Mutating a minibinder against a bacterial PIN-family toxin

The target is a bacterial protein of the PIN family, the putative toxin of a toxin-antitoxin system. Its sequence is: MKIFFDTNVVVSAIITRGFSFDVIKDSIYKHEVFYTAYLLKEVQKVLSTKFPVSDKTIKNAVSLLKKYFIEGKTSPTIDKICRDPDDNQILADAVANEIEILITADKDLLVFKKYKGITIILPKDYWKL

The site is mostly helical. The target offers nonpolar and aromatic side chains such as F21, I28, L64 and Y68, among the positive charges of R17, K25, K56 and K67.

The binder is a helical protein of 75 residues that meets this site mainly with its fourth helix. It starts as: MHEELKRLLRENGENPGDRELRSRVRAEVFSIGRRDPSLFPTLKRIAEMFIARFPQVAFDLEFMLQDLEEELESR

In silico complex, binder last:
């Protein structure tokens, strides 16, 4: 299946190496996990501004994401359906890359349940796939 | 010394969903590297053998090696 993670799930995985990390680890083995330039830019931004991690740590983490994830395209076309512009870009990228599963803890995204053929689920619901 | 590590790495690769085995591998690698940082190249070479053999744990082992390297460089 083609899978996409939102920014905060990826950041949580990198920082905690806990539940979200286990979901990502399993998903890259069993499925096709995508990144986009926008996603990586937002991950780097959150890591550098919200957490006490070095630039080298961020660079290395991003390098590993690129190694194990499939490169997708950042969408130039964005439907403005959410309050948060980052959510709108993540949805647009998911559509542009024909993503089947979007994994997020963001209630603003989860409320849609499905969006343009994309099923939107919590990280915990990954194991039901 | 490294025989116990290799045993844990094999068990982890054979049981990729076992979080306790992941923790034991990490604890052993960090214990060795913290006691003797000059062993980091050896630890990396050993872990990379298991990255090649067990793709299910490769992502985890690569992050583990980067974490240890960063810690040792900050000392």
């Amino acid at each position: 299946m083609k899978i996409f993670f939102d920014t905060n799930v990826v950041v949580s995985a990198i920082i905690t190496r806990g539940f979200s990390f286990d979901v990502i680890k399993d998903s890259i083995y069993k499925h096709e996990v995508f990144y986009t330039a926008y996603l990586l830019k937002e991950v780097q931004k959150v890591l550098s501004t919200k957490f006490p991690v070095s630039d080298k740590t961020i660079k290395n983490a991003v390098s590993l994401l690129k190694k194990y994830f499939i490169e997708g395209k950042t969408s130039p076309t964005i439907d403005k359906i959410c309050r948060d512009p980052d959510d709108n870009q993540i949805l647009a990228d998911a559509v542009a890359n024909e993503i089947e599963i979007l994994i997020t803890a963001d209630k603003d995204l989860l409320v849609f349940k499905k969006y343009k053929g994309i099923t939107i689920i919590l990280p915990k619901d990954y194991w039901k796939l | 010394m490294h025989e116990e590590l290799k045993r844990l790495l094999r068990e982890n690769g054979e049981n990729p969903g076992d979080r306790e085995l992941r923790s034991r591998v990490r604890a052993e690698v960090f214990s060795i590297g913290r006691r003797d940082p000059s062993l980091f190249p050896t630890l990396k070479r050993i872990a990379e053998m298991f990255i090649a053999r067990f793709p299910q744990v490769a992502f985890d082992l690569e992050f583990m090696l980067q974490d240890l390297e960063e810690e040792l460089e900050s000392r």

All structures and effects on binding here come from computer prediction, not from measurement. Each trial mutates the incumbent, the best binder so far, and is compared with it.

What does D60→Q + E62→I do? The binder's D60 lies against the target's F21 and forms a salt bridge with K25. Its E62 touches the target's L64, pairs with K67 and hydrogen-bonds to Y68. The pair is predicted to impair binding severely, and the variant cannot be placed reliably on the target. Removing acids that face lysines is a plausible cause, though neither mutation can be blamed alone.

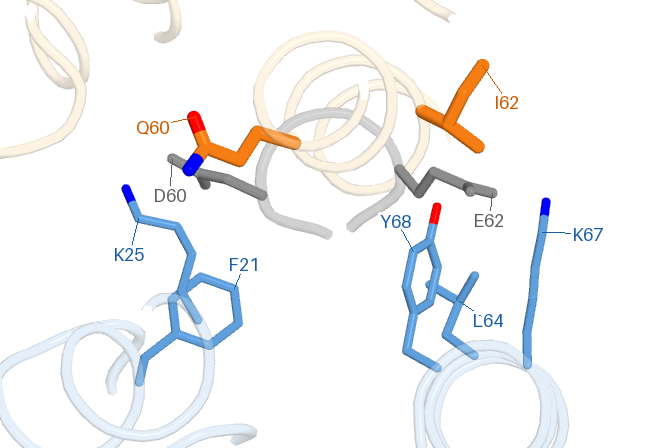
D60→Q + E62→I laid onto the earlier pose near F21, K25 and K67, with old side chains gray, new ones orange and target residues blue. These views use one predicted model apiece and draw its polar contacts as dashes; some don't hold up in repeat predictions, and the text doesn't count them.

What about P16→D, in a binder loop whose backbone hydrogen-bonds to the target's K25? This is predicted to impair binding. The aspartate forms a salt bridge with K25 and the binder's E70 gains a hydrogen bond to the target's N60, but its P55 leaves the target's Y29. Proline stiffens a loop, and that may be worth more than the new charge pair.

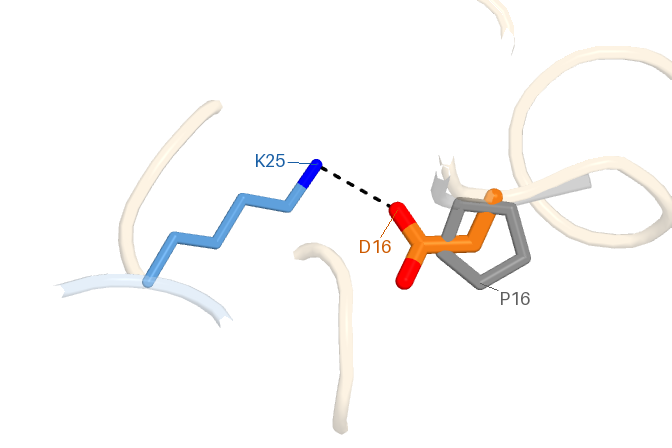
P16→D beside the target's K25.

The binder's F63 sits among the target's R17, F21, A61 and L64. How does F63→W fare? It is predicted to impair binding. Tryptophan keeps those neighbors and reaches the target's I14, while the binder's F59 loses the target's L65. The larger ring may be nudging the helix out of its seat.

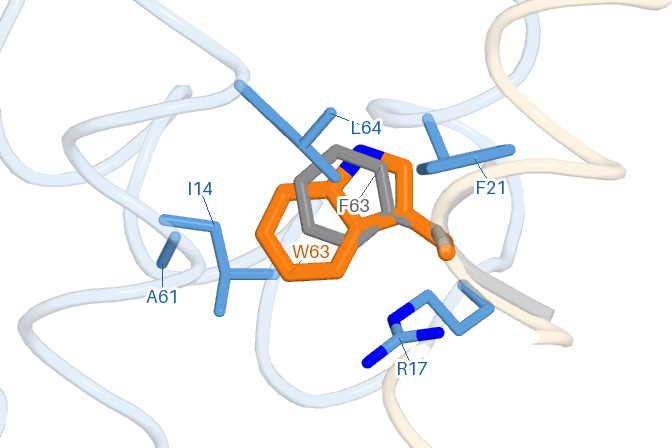
F63→W among the target's I14, R17, F21, A61 and L64.

What happens with E62→R, which reverses the charge paired with the target's K67? The reversal is predicted to impair binding. Arginine still touches the target's L64 and hydrogen-bonds to Y68, but now puts a positive charge near K67. Since those other contacts survive, charge is the likely reason.

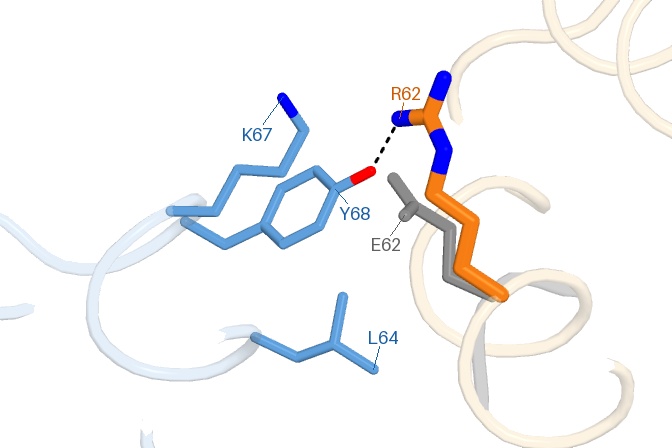
E62→R with the target's L64, K67 and Y68.

The binder's F59 nestles among the target's F21, I24, K25, I28, L65 and Y68. What follows from F59→I? The mutation is predicted to improve binding, and this variant becomes the incumbent. Isoleucine stays hydrophobic but retains only the target's K25, I28 and Y68, so the contacts do not explain the gain.

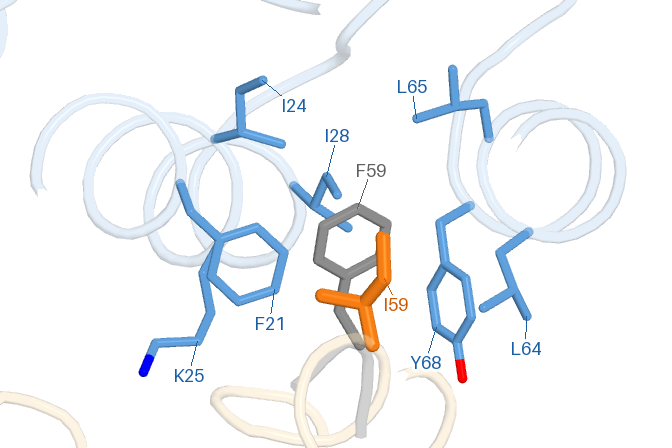
F59→I near the target's F21, I24, K25, I28, L65 and Y68.

And V57→W + I59→S, where the binder's V57 grazes the target's K25 and I59 meets K25, I28 and Y68? Together they are predicted to impair binding greatly, leaving no dependable binding arrangement. A small polar serine probably suits this greasy patch poorly, but the bulky tryptophan could also be responsible.

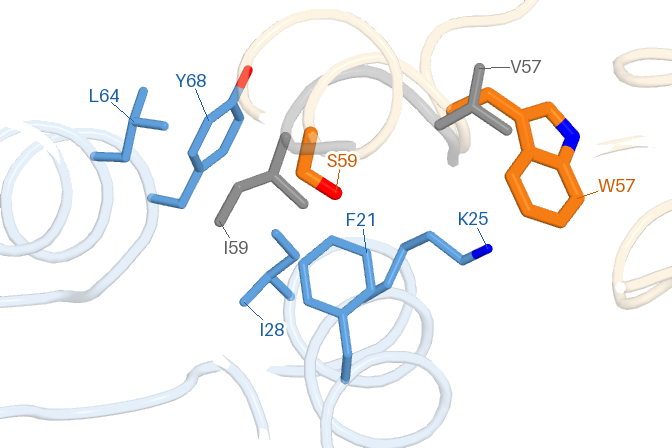
V57→W + I59→S near the target's F21, K25, I28 and Y68.

The binder's R19 pairs with the target's D22, and its E70 rests against and hydrogen-bonds to the target's T57. What comes of R19→G + E70→K? The combination is predicted to impair binding sharply. Glycine makes no lasting contact and lysine only brushes T57, although the binder's I59 picks up the target's F21. Glycine may loosen the second helix, or lysine may be unwelcome near the target's K56.

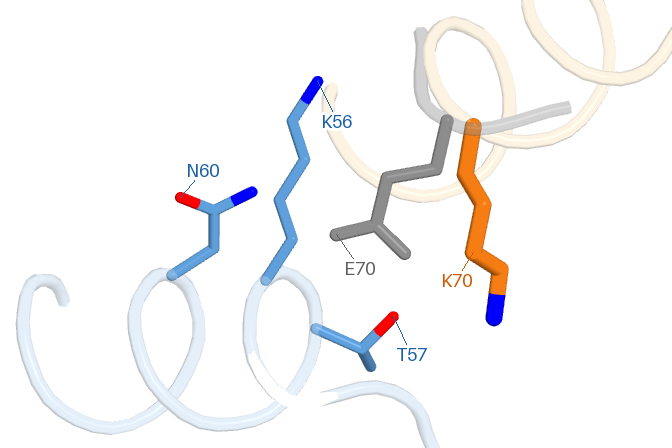
E70→K near the target's K56, T57 and N60.

How about E11→Q, at a first-helix position with no lasting target contact? Predicted binding is essentially unchanged. Glutamine stays clear of the target too, and the mutation is not kept.

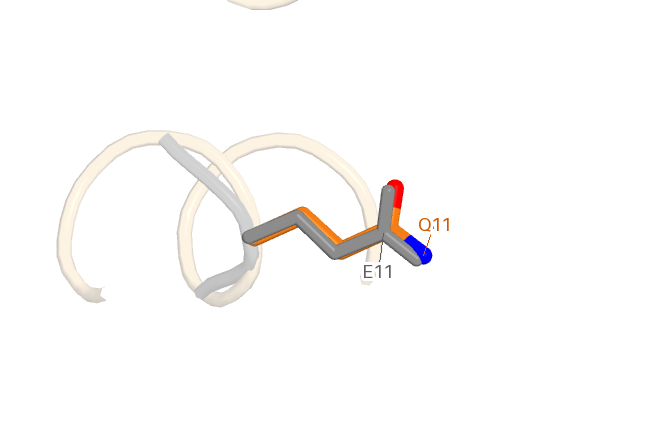
E11→Q, with no target residue near enough to draw.

What does E70→A do to a binder whose glutamate touches and hydrogen-bonds to the target's T57? Binding is predicted to stay about level, and the incumbent stands. Alanine hardly reaches T57, while the binder's Q66 gains a hydrogen bond to the backbone of the target's N60. The glutamate seems dispensable, so the cost of R19→G + E70→K probably comes from more than its loss.

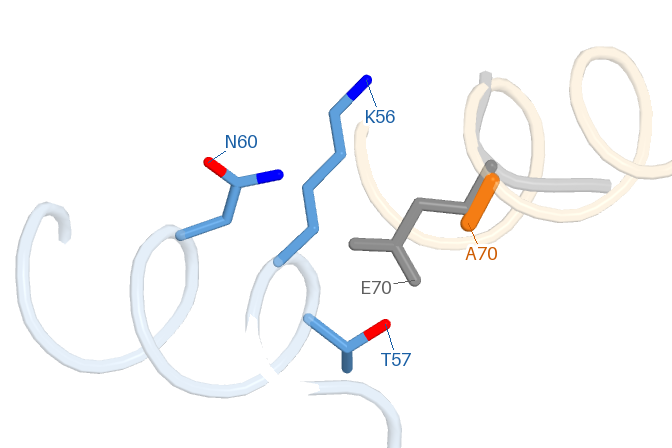
E70→A near the target's K56, T57 and N60.

Neither the binder's E11 nor its third-helix E48 holds a steady contact with the target. What results from E11→Q + E48→D? The pair is predicted to improve binding, and both mutations enter the incumbent. Q11 remains out of contact, but D48 forms a salt bridge with the target's K67. The binder's I51, P55 and Q56 newly meet the target's Y68, I28 and K25, respectively. The binder's R26 no longer sits near the like-charged target R17, while its R19 loses the target's D22 and its D60 loses F21. Since E11→Q alone changes little, E48→D is the likelier contributor, perhaps through this wider resettling.

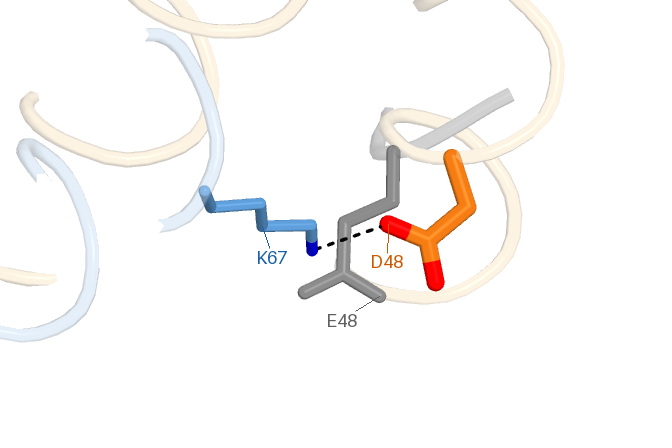
E48→D beside the target's K67, with the old binder laid onto the new pose.

With D48 in place, the binder's E62 still engages the target's L64, K67 and Y68. What is the effect of E62→G? It is predicted to impair binding. Glycine keeps just a faint touch on L64. The binder's Q66 gains a hydrogen bond to the backbone of the target's A61, but its I59 loses a backbone hydrogen bond to Y68. D48 apparently cannot stand in for the glutamate, and glycine may also weaken the helix.

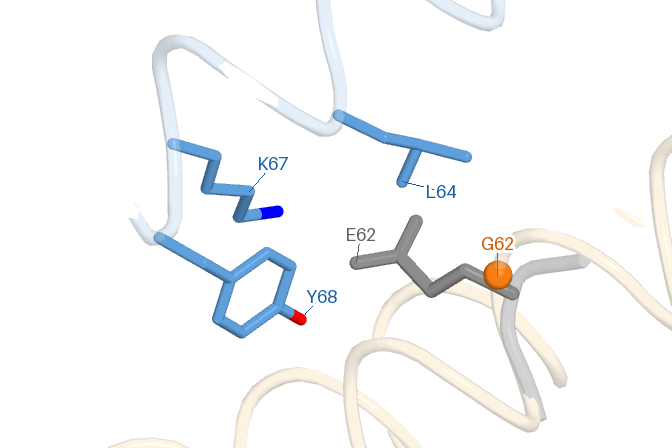
E62→G with the target's L64, K67 and Y68.

The binder's A52 has no lasting target contact, while I59 touches the target's K25, I28 and Y68, with a backbone hydrogen bond to the last. Where does A52→S + I59→F lead? It is predicted to improve binding, and both mutations are carried forward. Serine stays off the target. Phenylalanine gives up the hydrogen bond but recovers the target's F21, I24 and L65, and the binder's F63 now reaches the target's I14. Fuller packing may help, yet isoleucine was favored earlier. Either the preference depends on the surrounding sequence or S52 contributes indirectly.

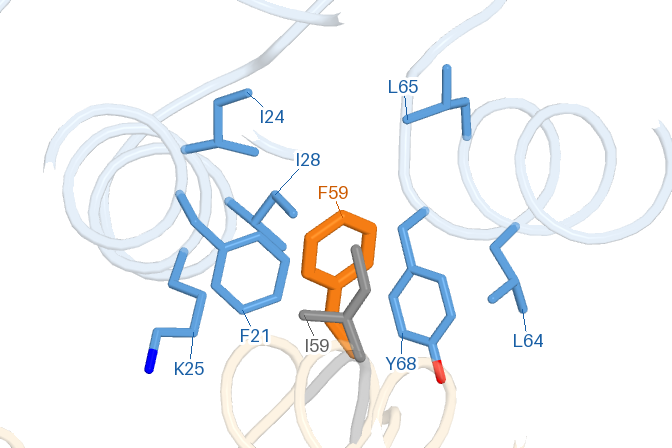
I59→F near the target's F21, I24, K25, I28, L65 and Y68.

What of E62→F + Q66→S? The binder's E62 holds the target's L64, K67 and Y68, while its Q66 lies along the target's T57 and N60, hydrogen-bonding to N60 and the A61 backbone. The pair is predicted to impair binding heavily. Phenylalanine touches L64 and Y68 without the salt bridge or hydrogen bond, and serine retains only the bond to N60. Nearby contacts shift, with the binder's I51 losing the target's Y68 and P55 gaining it. Lost polar interactions are a likely cause, though the blame cannot be divided.

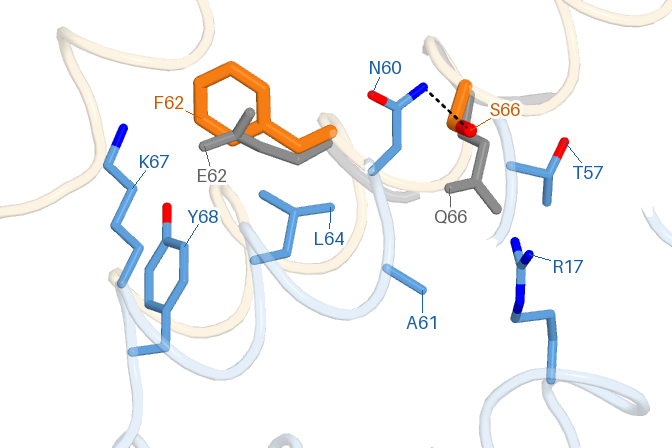
E62→F + Q66→S near the target's T57, N60, A61, L64, K67 and Y68.

The binder's F54 skims the target's Y29, and its P55 rests on I28 and Y29. How does F54→S + P55→Y turn out? It is predicted to impair binding by a wide margin. Serine loses touch with the target, while tyrosine trades Y29 for Y68 and hydrogen-bonds to the backbone of K67 and Y68. The binder's Q66 loses its contact with the target's T57 and its bond to N60. Changing the start of the fourth helix may disturb how the rest of it lies.

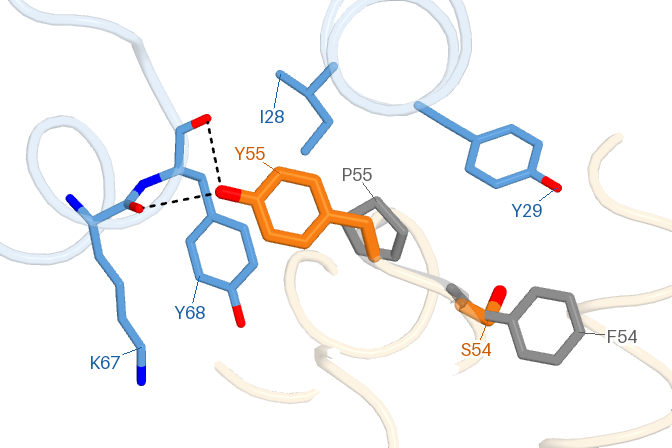
F54→S + P55→Y with the target's I28, Y29, K67 and Y68.

What happens when E73→L replaces a glutamate paired with the target's K56? Predicted binding hardly moves, and the mutation is set aside. Leucine only grazes K56, suggesting that this peripheral salt bridge adds little.

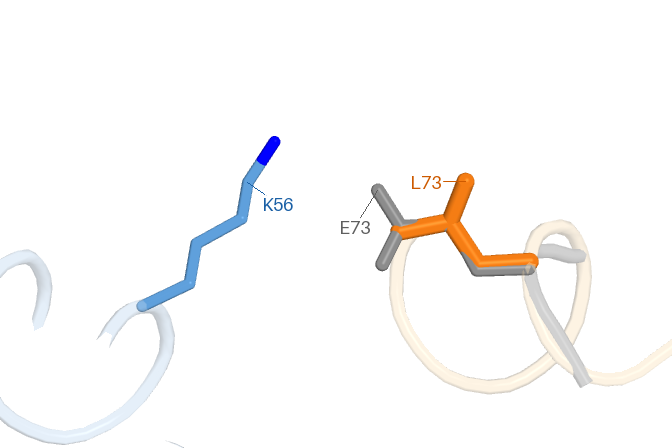
E73→L beside the target's K56.

And D48→E, which lengthens the acid paired with the target's K67? It is predicted to leave binding about the same, so D48 stays. Glutamate now makes the same salt bridge, which suggests that the earlier gain does not rest on aspartate's shorter reach alone.

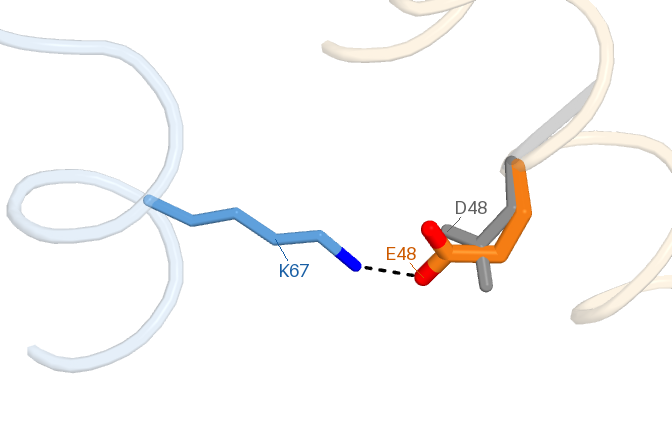
D48→E beside the target's K67.

The best design overall carries E11→Q + E48→D + A52→S, with position 59 back to phenylalanine. It has a confidently modelled interface and is predicted to improve binding greatly over the start, although none of the retained mutations lies in the fourth helix. Its sequence is: MHEELKRLLRQNGENPGDRELRSRVRAEVFSIGRRDPSLFPTLKRIADMFISRFPQVAFDLEFMLQDLEEELESR

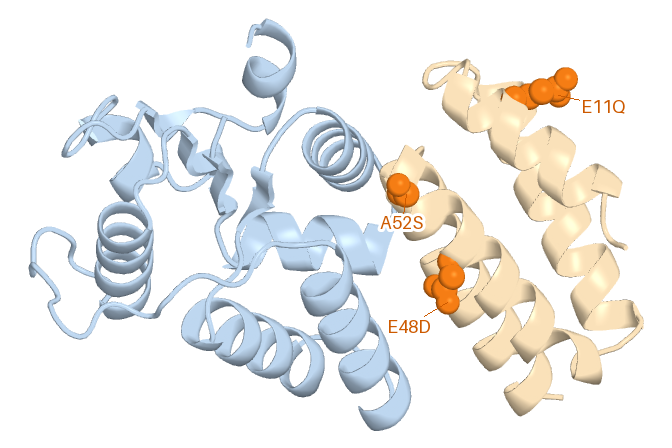
The final complex, with the target pale blue, the binder pale orange and side chains that differ from the start as orange spheres.

What, then, does this target want? The predictions favor a helix with a hydrophobic residue at binder position 59 against the target's I28 and Y68, either phenylalanine or isoleucine depending on context. At 63, beside the target's F21 and L64, they prefer phenylalanine to tryptophan. They favor glutamate at 62, pairing with the target's K67 and hydrogen-bonding to Y68, with either acid at 48 also reaching K67. The binder's D60, P55 and Q66 look worth keeping, though each was changed only alongside another residue. The outlying acids at 70 and 73 tolerate alanine and leucine, respectively. The predictions argue against a positive charge or glycine at 62, against swapping the loop's P16 for aspartate, and against assuming that extra contacts make a better binder.